The site posed a mixed chemical problem: aromatic and aliphatic side chains, largely on loops, lay among acidic and basic groups, so a binder had to cover nonpolar surface while accommodating the charges around it. The target was a plasmid pRiA4b Orf3-like domain-containing protein from Cysteiniphilum, and the binder was a 91-residue helical minibinder. All structures and effects on binding described here were computed, not measured.

Target sequence: MSEIWNIKIQVLDSYKKCEVKSTMTLEELCPFILKIFKFDNDHLHEFYMGKRTSRPYGDNVIKFKSHQESEITLDHLFPNDEQLNLFLHFDFGDSWIFRVMKYKKDATYNSRAKYPRVVSSVGENPMQYPEYEDDVY

Starting binder sequence: SIRERKREVRRAVIAVYRADHEAERAGHEGAREILDAVIAQLAESDMPEIAEIAREVRERLEAGASVEEAFEELKRRLYALLDRLDDELRQ

In silico complex, binder last:
């Protein structure tokens, strides 16, 4: 039986606490992240691991190939001795970075709940395609 | 303008990432061919900083860098350029 984990998914100052199966794959995680932040899945993406401040193009990040995403699960990545975070780099032009962390305390399984799910949100979702005032003037 | 230059760098970044994704699925000869094509595309850029990055990465390849190293260098250099342009906009 898969454990249910508490994870935090953050983009800019907005974050959500989610309950997910520990066996959720990276292939499943990307569309979930985009859905809960109300982003259209209309661009390429890449997952990487690094320290909290790591950039997708910096040194010392561990990148995952797209073909690996169906095989890699959260319980392959967490916990890790380096205390690395998982990142989703979505839209290589606009460079949206979602940071994924596992909370230490696991969730209590709820047979009436559907997983994965959002259990709390802090901050407003950013707009994927904002309008700028200088564009109208 | 700085905004026009940012758009050019973003196009270059997208082109490099698309090429890299295509190269993942190609064999050894295919991956090099894809990389050479995107380098040639960037070398034709009207923005001299992009063209210089492309030329320098081509030199790294001729000196023995791997296809993977070249793709990562392109990404790193182009994002650094984008960061500098972002800083200019804030001033």
């Amino acid at each position: 039986m898969s454990e249910i984990w508490n994870i935090k998914i953050q983009v800019l100052d907005s974050y959500k606490k989610c309950e997910v199966k520990s066996t959720m794959t990276l292939e499943e995680l990307c569309p979930f992240i985009l859905k809960i932040f109300k982003f259209d899945n209309d661009h390429l993406h890449e997952f990487y691991m690094g320290k909290r401040t790591s950039r997708p193009y910096g040194d010392n990040v561990i990148k995952f190939k797209s073909h690996q995403e169906s095989e890699i699960t959260l319980d392959h990545l967490f916990p890790n001795d380096e205390q690395l975070n998982l990142f989703l780099h979505f839209d290589f032009g606009d460079s949206w970075i979602f940071r994924v962390m596992k909370y230490k305390k696991d969730a209590t399984y709820n047979s009436r709940a559907k997983y994965p799910r959002v259990v709390s949100s802090v901050g407003e979702n950013p707009m994927q395609y904002p309008e700028y005032e200088d564009d109208v003037y | 303008s700085i905004r026009e230059r940012k758009r050019e760098v973003r196009r270059a970044v997208i082109a490099v990432y698309r090429a890299d994704h295509e190269a993942e699925r190609a064999g050894h000869e295919g991956a090099r061919e894809i990389l050479d094509a995107v380098i040639a595309q960037l070398a034709e850029s009207d923005m001299p900083e992009i063209a210089e990055i492309a030329r320098e990465v081509r030199e790294r390849l001729e000196a023995g860098a791997s296809v993977e190293e070249a793709f990562e260098e392109l990404k790193r250099r182009l994002y650094a350029l984008l960061d500098r342009l972002d800083d200019e906009l804030r001033q």

In the starting model, binder helix 1 lay against target L44, K65, F92 and G93, while helix 4 met target R55, Y57, K63 and H89. Each mutant was made from the running best, initially the starting design, and compared with it.

## Y17H

Binder Y17, in helix 1, packed against target F92. On a first pass, Y17H was predicted to hurt binding. The mutant could not be placed reliably on the target. Histidine is smaller and more polar than tyrosine and may have covered the phenyl ring less well.

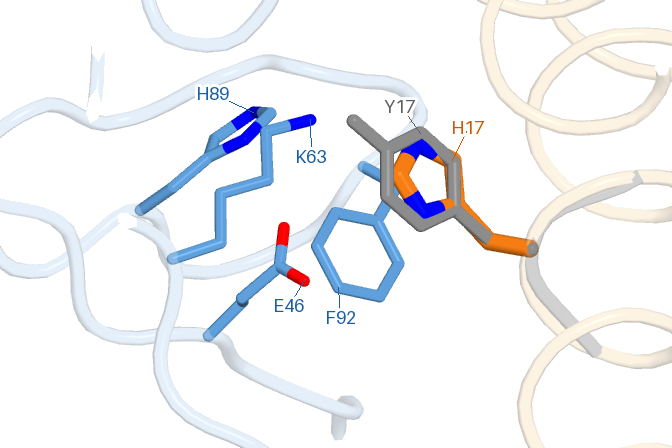
Y17H laid onto the earlier design's pose near target E46, K63, H89 and F92, with the old side chain gray, the new one orange and target residues blue. Each close-up shows one of several predicted models, with close polar atoms joined by dashes; the description keeps to bonds found in a majority of the models.

## Y79L

Binder Y79, in helix 4, packed against target Y57 and H89 and hydrogen-bonded to H89 and the F92 backbone. For the Y79L mutant, predicted binding persisted about unchanged. The binder adopted a different pose, however, with L79 against target H76. The tie therefore did not show that tyrosine was dispensable in the original arrangement, and Y79 was retained.

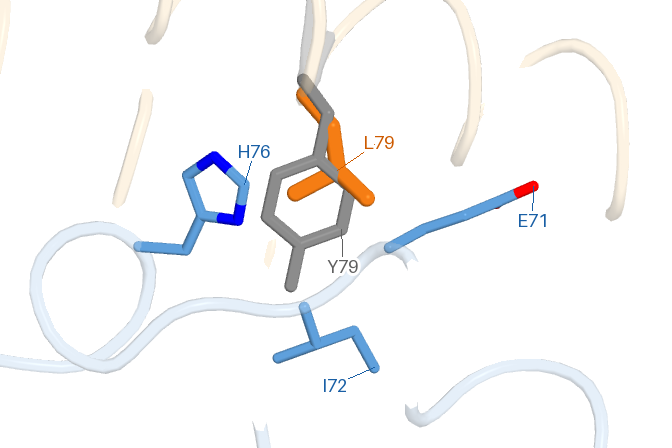
Y79L near target E71, I72 and H76, with the old binder laid onto the new pose.

## I14V

Binder I14, in helix 1, rested on target G93. With the running best as the baseline, I14V raised predicted affinity. V14 only grazed target F92 and G93. Because glycine has no side chain, trimming a methylene group from its neighbor may have let the helix settle more comfortably against the loop backbone. The replacement was carried forward.

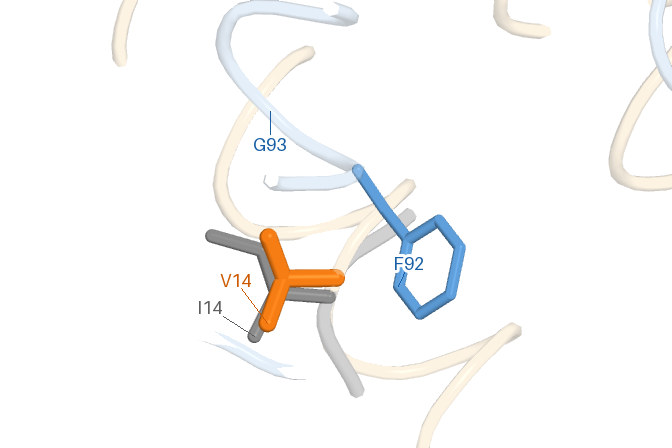
I14V beside target F92 and G93.

## E72I

Binder E72, in helix 4, formed a salt bridge with target K63 and a hydrogen bond to the G58 backbone. The E72I change seemed to hurt in the prediction. Isoleucine could make neither interaction and merely brushed target Y57, which was probably poor compensation for the lost carboxylate.

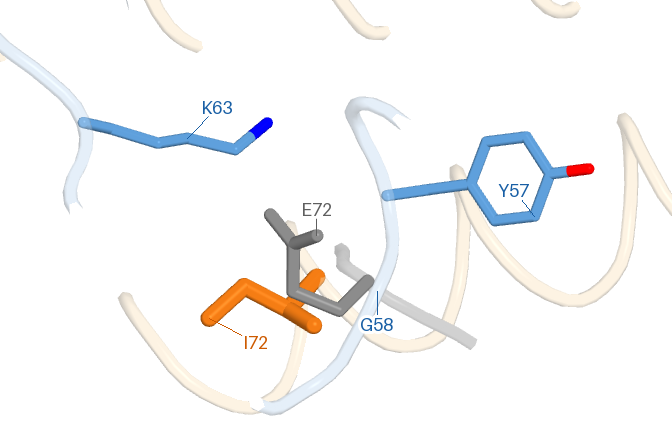
E72I with target Y57, G58 and K63.

## H21N

Binder H21, in helix 1, lay against target F92 in the running best. H21N pushed predicted binding sharply downward, and no dependable pose emerged. A short, polar amide presumably offered too little surface to the phenyl ring, and asparagine is also a relatively poor helix former.

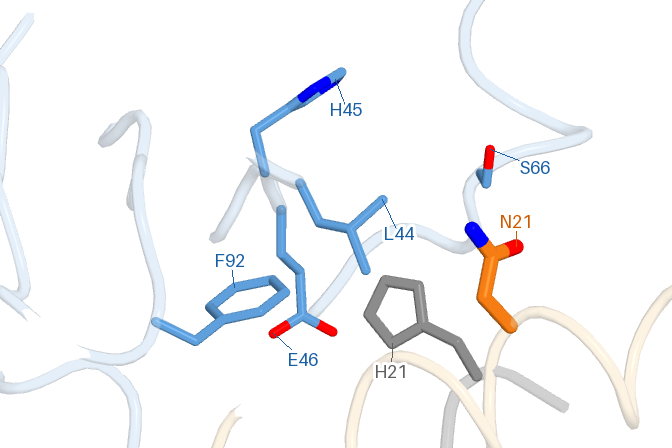
H21N among target L44, H45, E46, S66 and F92.

## Q41E

Binder Q41, in helix 2, had no persistent contact with the target. Q41E appeared to weaken modelled binding, although E41 also stayed clear of the interface. Elsewhere, hydrogen bonds formed from binder E24 to target S66 and from binder D83 to target Y57. The binder lost its H21 contact with target F92, its E72 bond to the G58 backbone and its K75 packing on Y57. How a remote added charge would cause this was unclear.

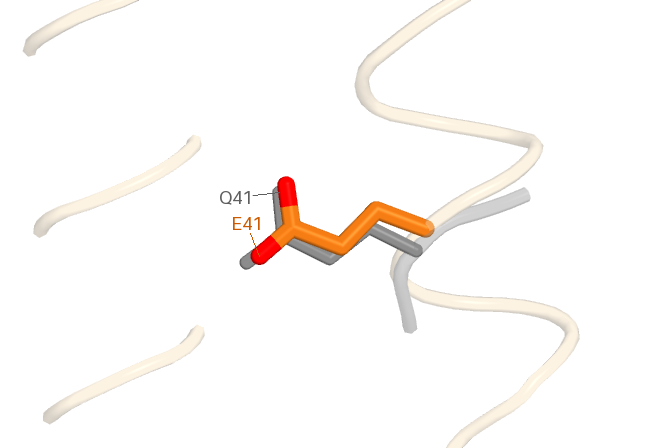
Q41E, with no target residue close enough to be drawn.

## R10F

Binder R10, in helix 1, packed against target G93. For the R10F mutant, predicted binding deteriorated greatly, and the position of the binder became uncertain. A rigid ring may have fitted poorly against the loop backbone, and the replacement also removed a positive charge near target D94.

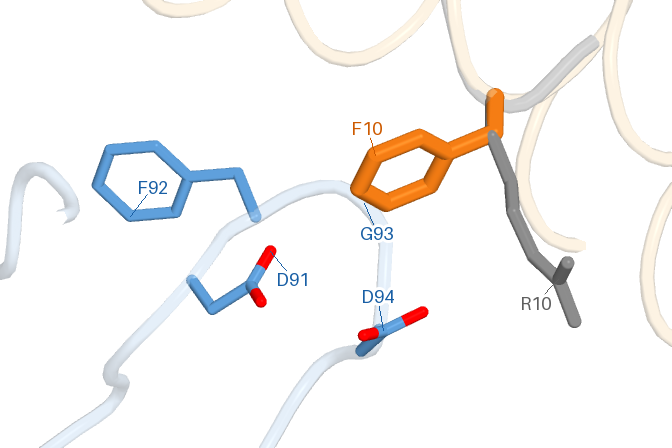
R10F laid onto the earlier design's pose near target D91, F92, G93 and D94.

## Y17I

Binder Y17 still rested against target F92. Relative to the running best, Y17I lowered predicted affinity severely. No credible complex was obtained. Hydrophobicity alone was evidently insufficient, and the short, β-branched isoleucine probably lacked the reach and flat face of tyrosine.

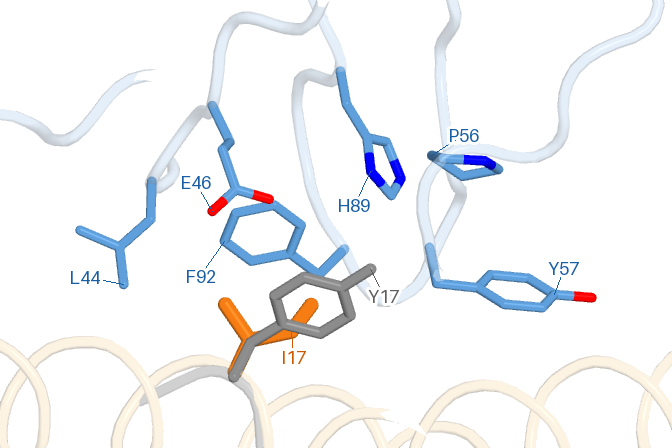
Y17I laid onto the earlier design's pose near target L44, E46, P56, Y57, H89 and F92.

## E24F

Binder E24, in helix 1, packed against target K65 and sat close to the like-charged target E46. The E24F change was predicted to hurt substantially, and it left the docking unresolved. Any relief of repulsion was apparently outweighed, perhaps because a bulky nonpolar ring suited this charged edge poorly and could not complement the lysine's charge.

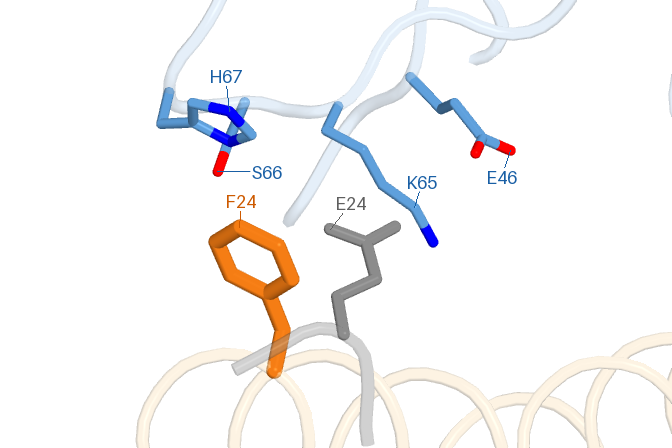
E24F near target E46, K65, S66 and H67.

## R76K

Binder R76, in helix 4, packed against target Y57. R76K moved predicted binding downward. K76 formed a salt bridge with target D59 in place of the ring contact, suggesting that the flat guanidinium group had been the better partner for tyrosine. The contacts gained and lost elsewhere matched those of Q41E, so that rearrangement was not specific to lysine.

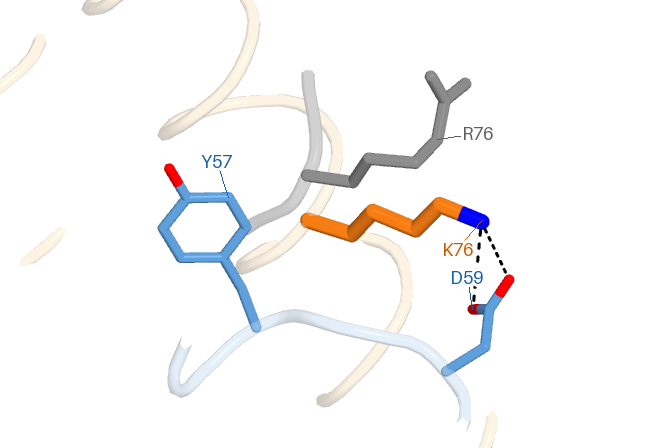
R76K with target Y57 and D59.

## H21M

Binder H21 contacted the ring of target F92. H21M was predicted to help binding. M21 kept this contact, and its flexible, nonpolar thioether side chain probably fitted the ring better than either imidazole or the asparagine amide. The replacement joined I14V in the running best.

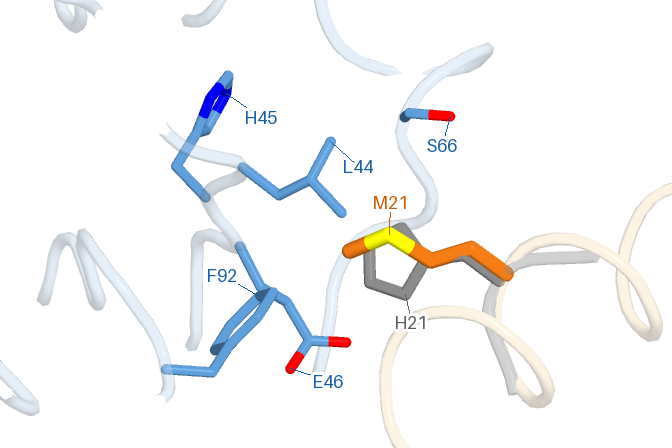
H21M among target L44, H45, E46, S66 and F92.

## V13R

Binder V13, in helix 1, also packed against target F92. For the V13R mutant, computed binding deteriorated markedly, with no trustworthy placement on the target. A long, charged side chain likely crowded a space suited to valine and would have been costly to bury.

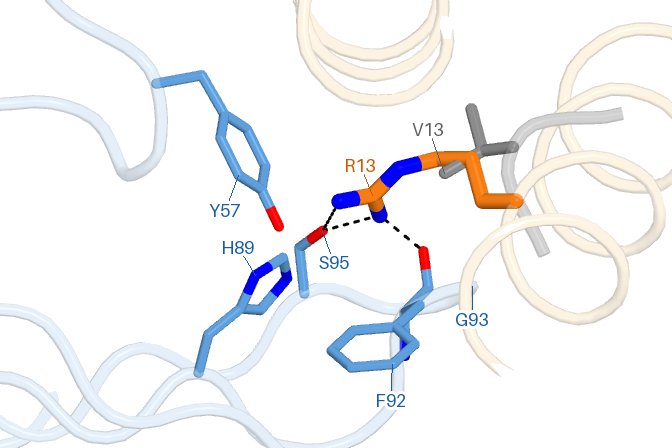
V13R near target Y57, H89, F92, G93 and S95.

## Y17M

Binder Y17 now touched both H89 and F92 of the target. Compared with the running best, Y17M greatly lowered predicted affinity, and the model gave no firm binding mode. All the replacements at this position had fared worse, with histidine, the only aromatic one, seeming to cost least. This suggested a need for a broad ring, although the histidine mutant had been compared with an earlier design.

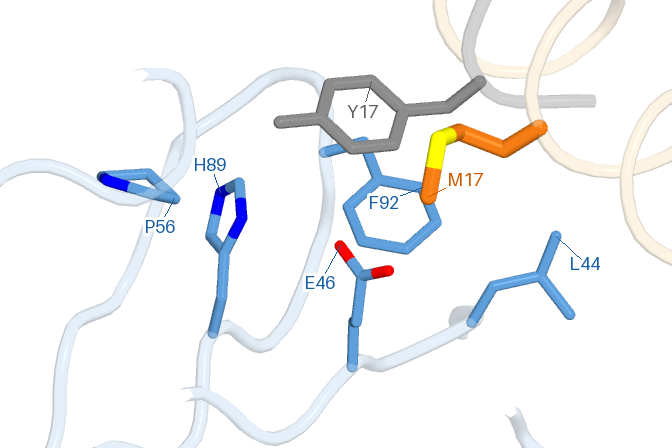
Y17M near target L44, E46, P56, H89 and F92.

## M21L

Binder M21 packed against target F92. The M21L change seemed to hurt considerably in the prediction. L21 contacted target L44 instead of F92. Leucine and asparagine both branch at the γ carbon and have less reach than methionine or histidine, so access to F92 probably mattered alongside nonpolar character.

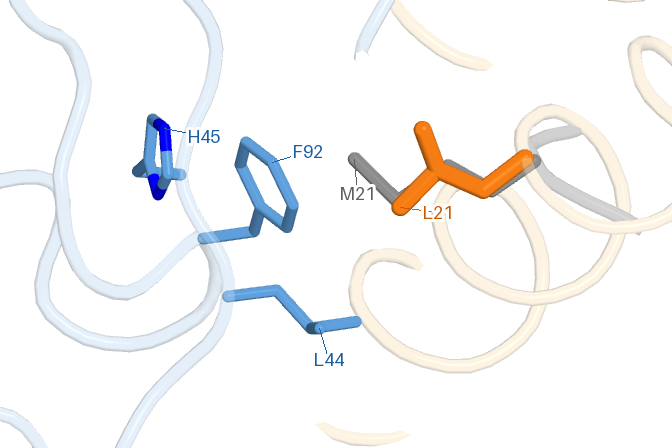
M21L with target L44, H45 and F92.

## R10K

Binder R10 packed against target G93 and, in the current running best, formed a salt bridge with target D94. R10K pushed predicted binding upward. K10 preserved both interactions, and binder R3 gained packing against target D134. Unlike phenylalanine, lysine retained charge and flexibility, and its smaller head group may have fitted the loop better than that of arginine. The replacement was carried forward.

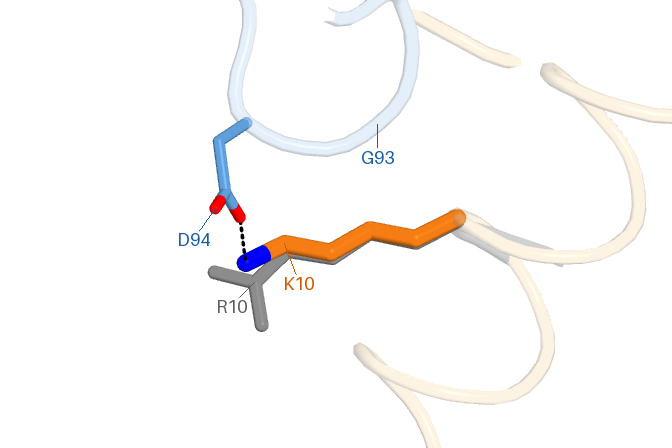
R10K with target G93 and D94.

## R3N

Binder R3, near the start of helix 1, packed against target D134 and formed a salt bridge with it. R3N appeared neutral for predicted binding. N3 made only a glancing contact with D134, implying that this peripheral ion pair contributed little and was unlikely to explain the gain from R10K. The running best was unchanged.

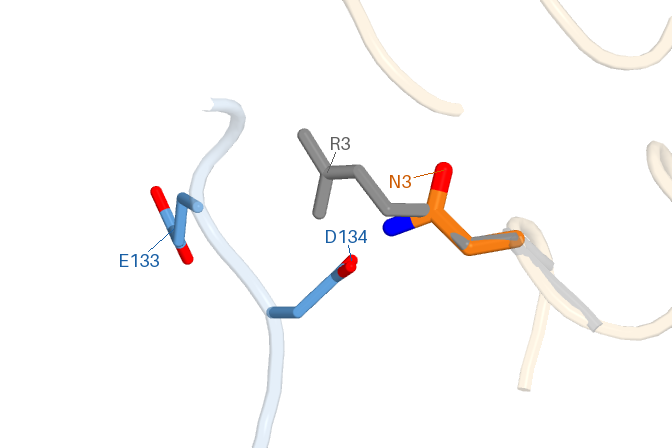
R3N near target E133 and D134.

## Final design and preferences of the site

The best design overall was R10K/I14V/H21M. It was predicted to bind far better than the starting design, and its interface was modelled with confidence.

Final binder sequence: SIRERKREVKRAVVAVYRADMEAERAGHEGAREILDAVIAQLAESDMPEIAEIAREVRERLEAGASVEEAFEELKRRLYALLDRLDDELRQ

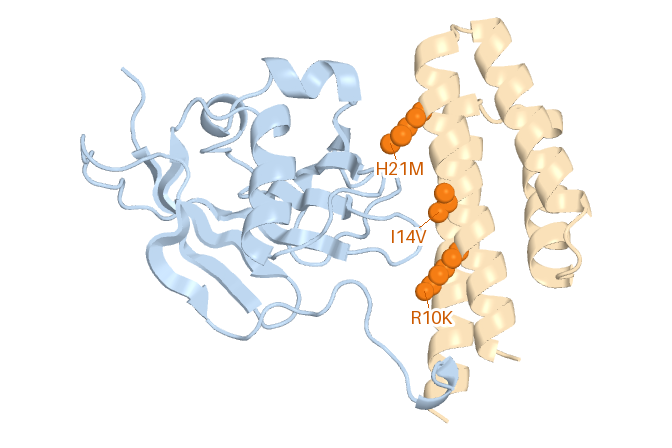
The final complex, with the target pale blue, the binder pale orange and side chains that differ from the start as orange spheres.

The predictions favored a closely fitted nonpolar surface around target F92, supplied by binder helix 1: compact valines at 13 and 14, tyrosine at 17 and a long, unbranched methionine at 21. Position 10 was best served by a flexible cation, lysine, beside target G93 and D94. On helix 4, the models preferred glutamate at 72 for target K63 and the G58 backbone, and arginine at 76 against target Y57. Binder Y79 accompanied the original pose, while the charge at position 3 appeared optional.

The predictions disfavored a bulky charged residue at 13, smaller or nonaromatic residues at 17, short branched side chains at 21, phenylalanine at 10 or 24, isoleucine at 72 and, for unclear reasons, glutamate at 41. On this target, added hydrophobicity was expected to help only where the side chain also had the appropriate shape and reach.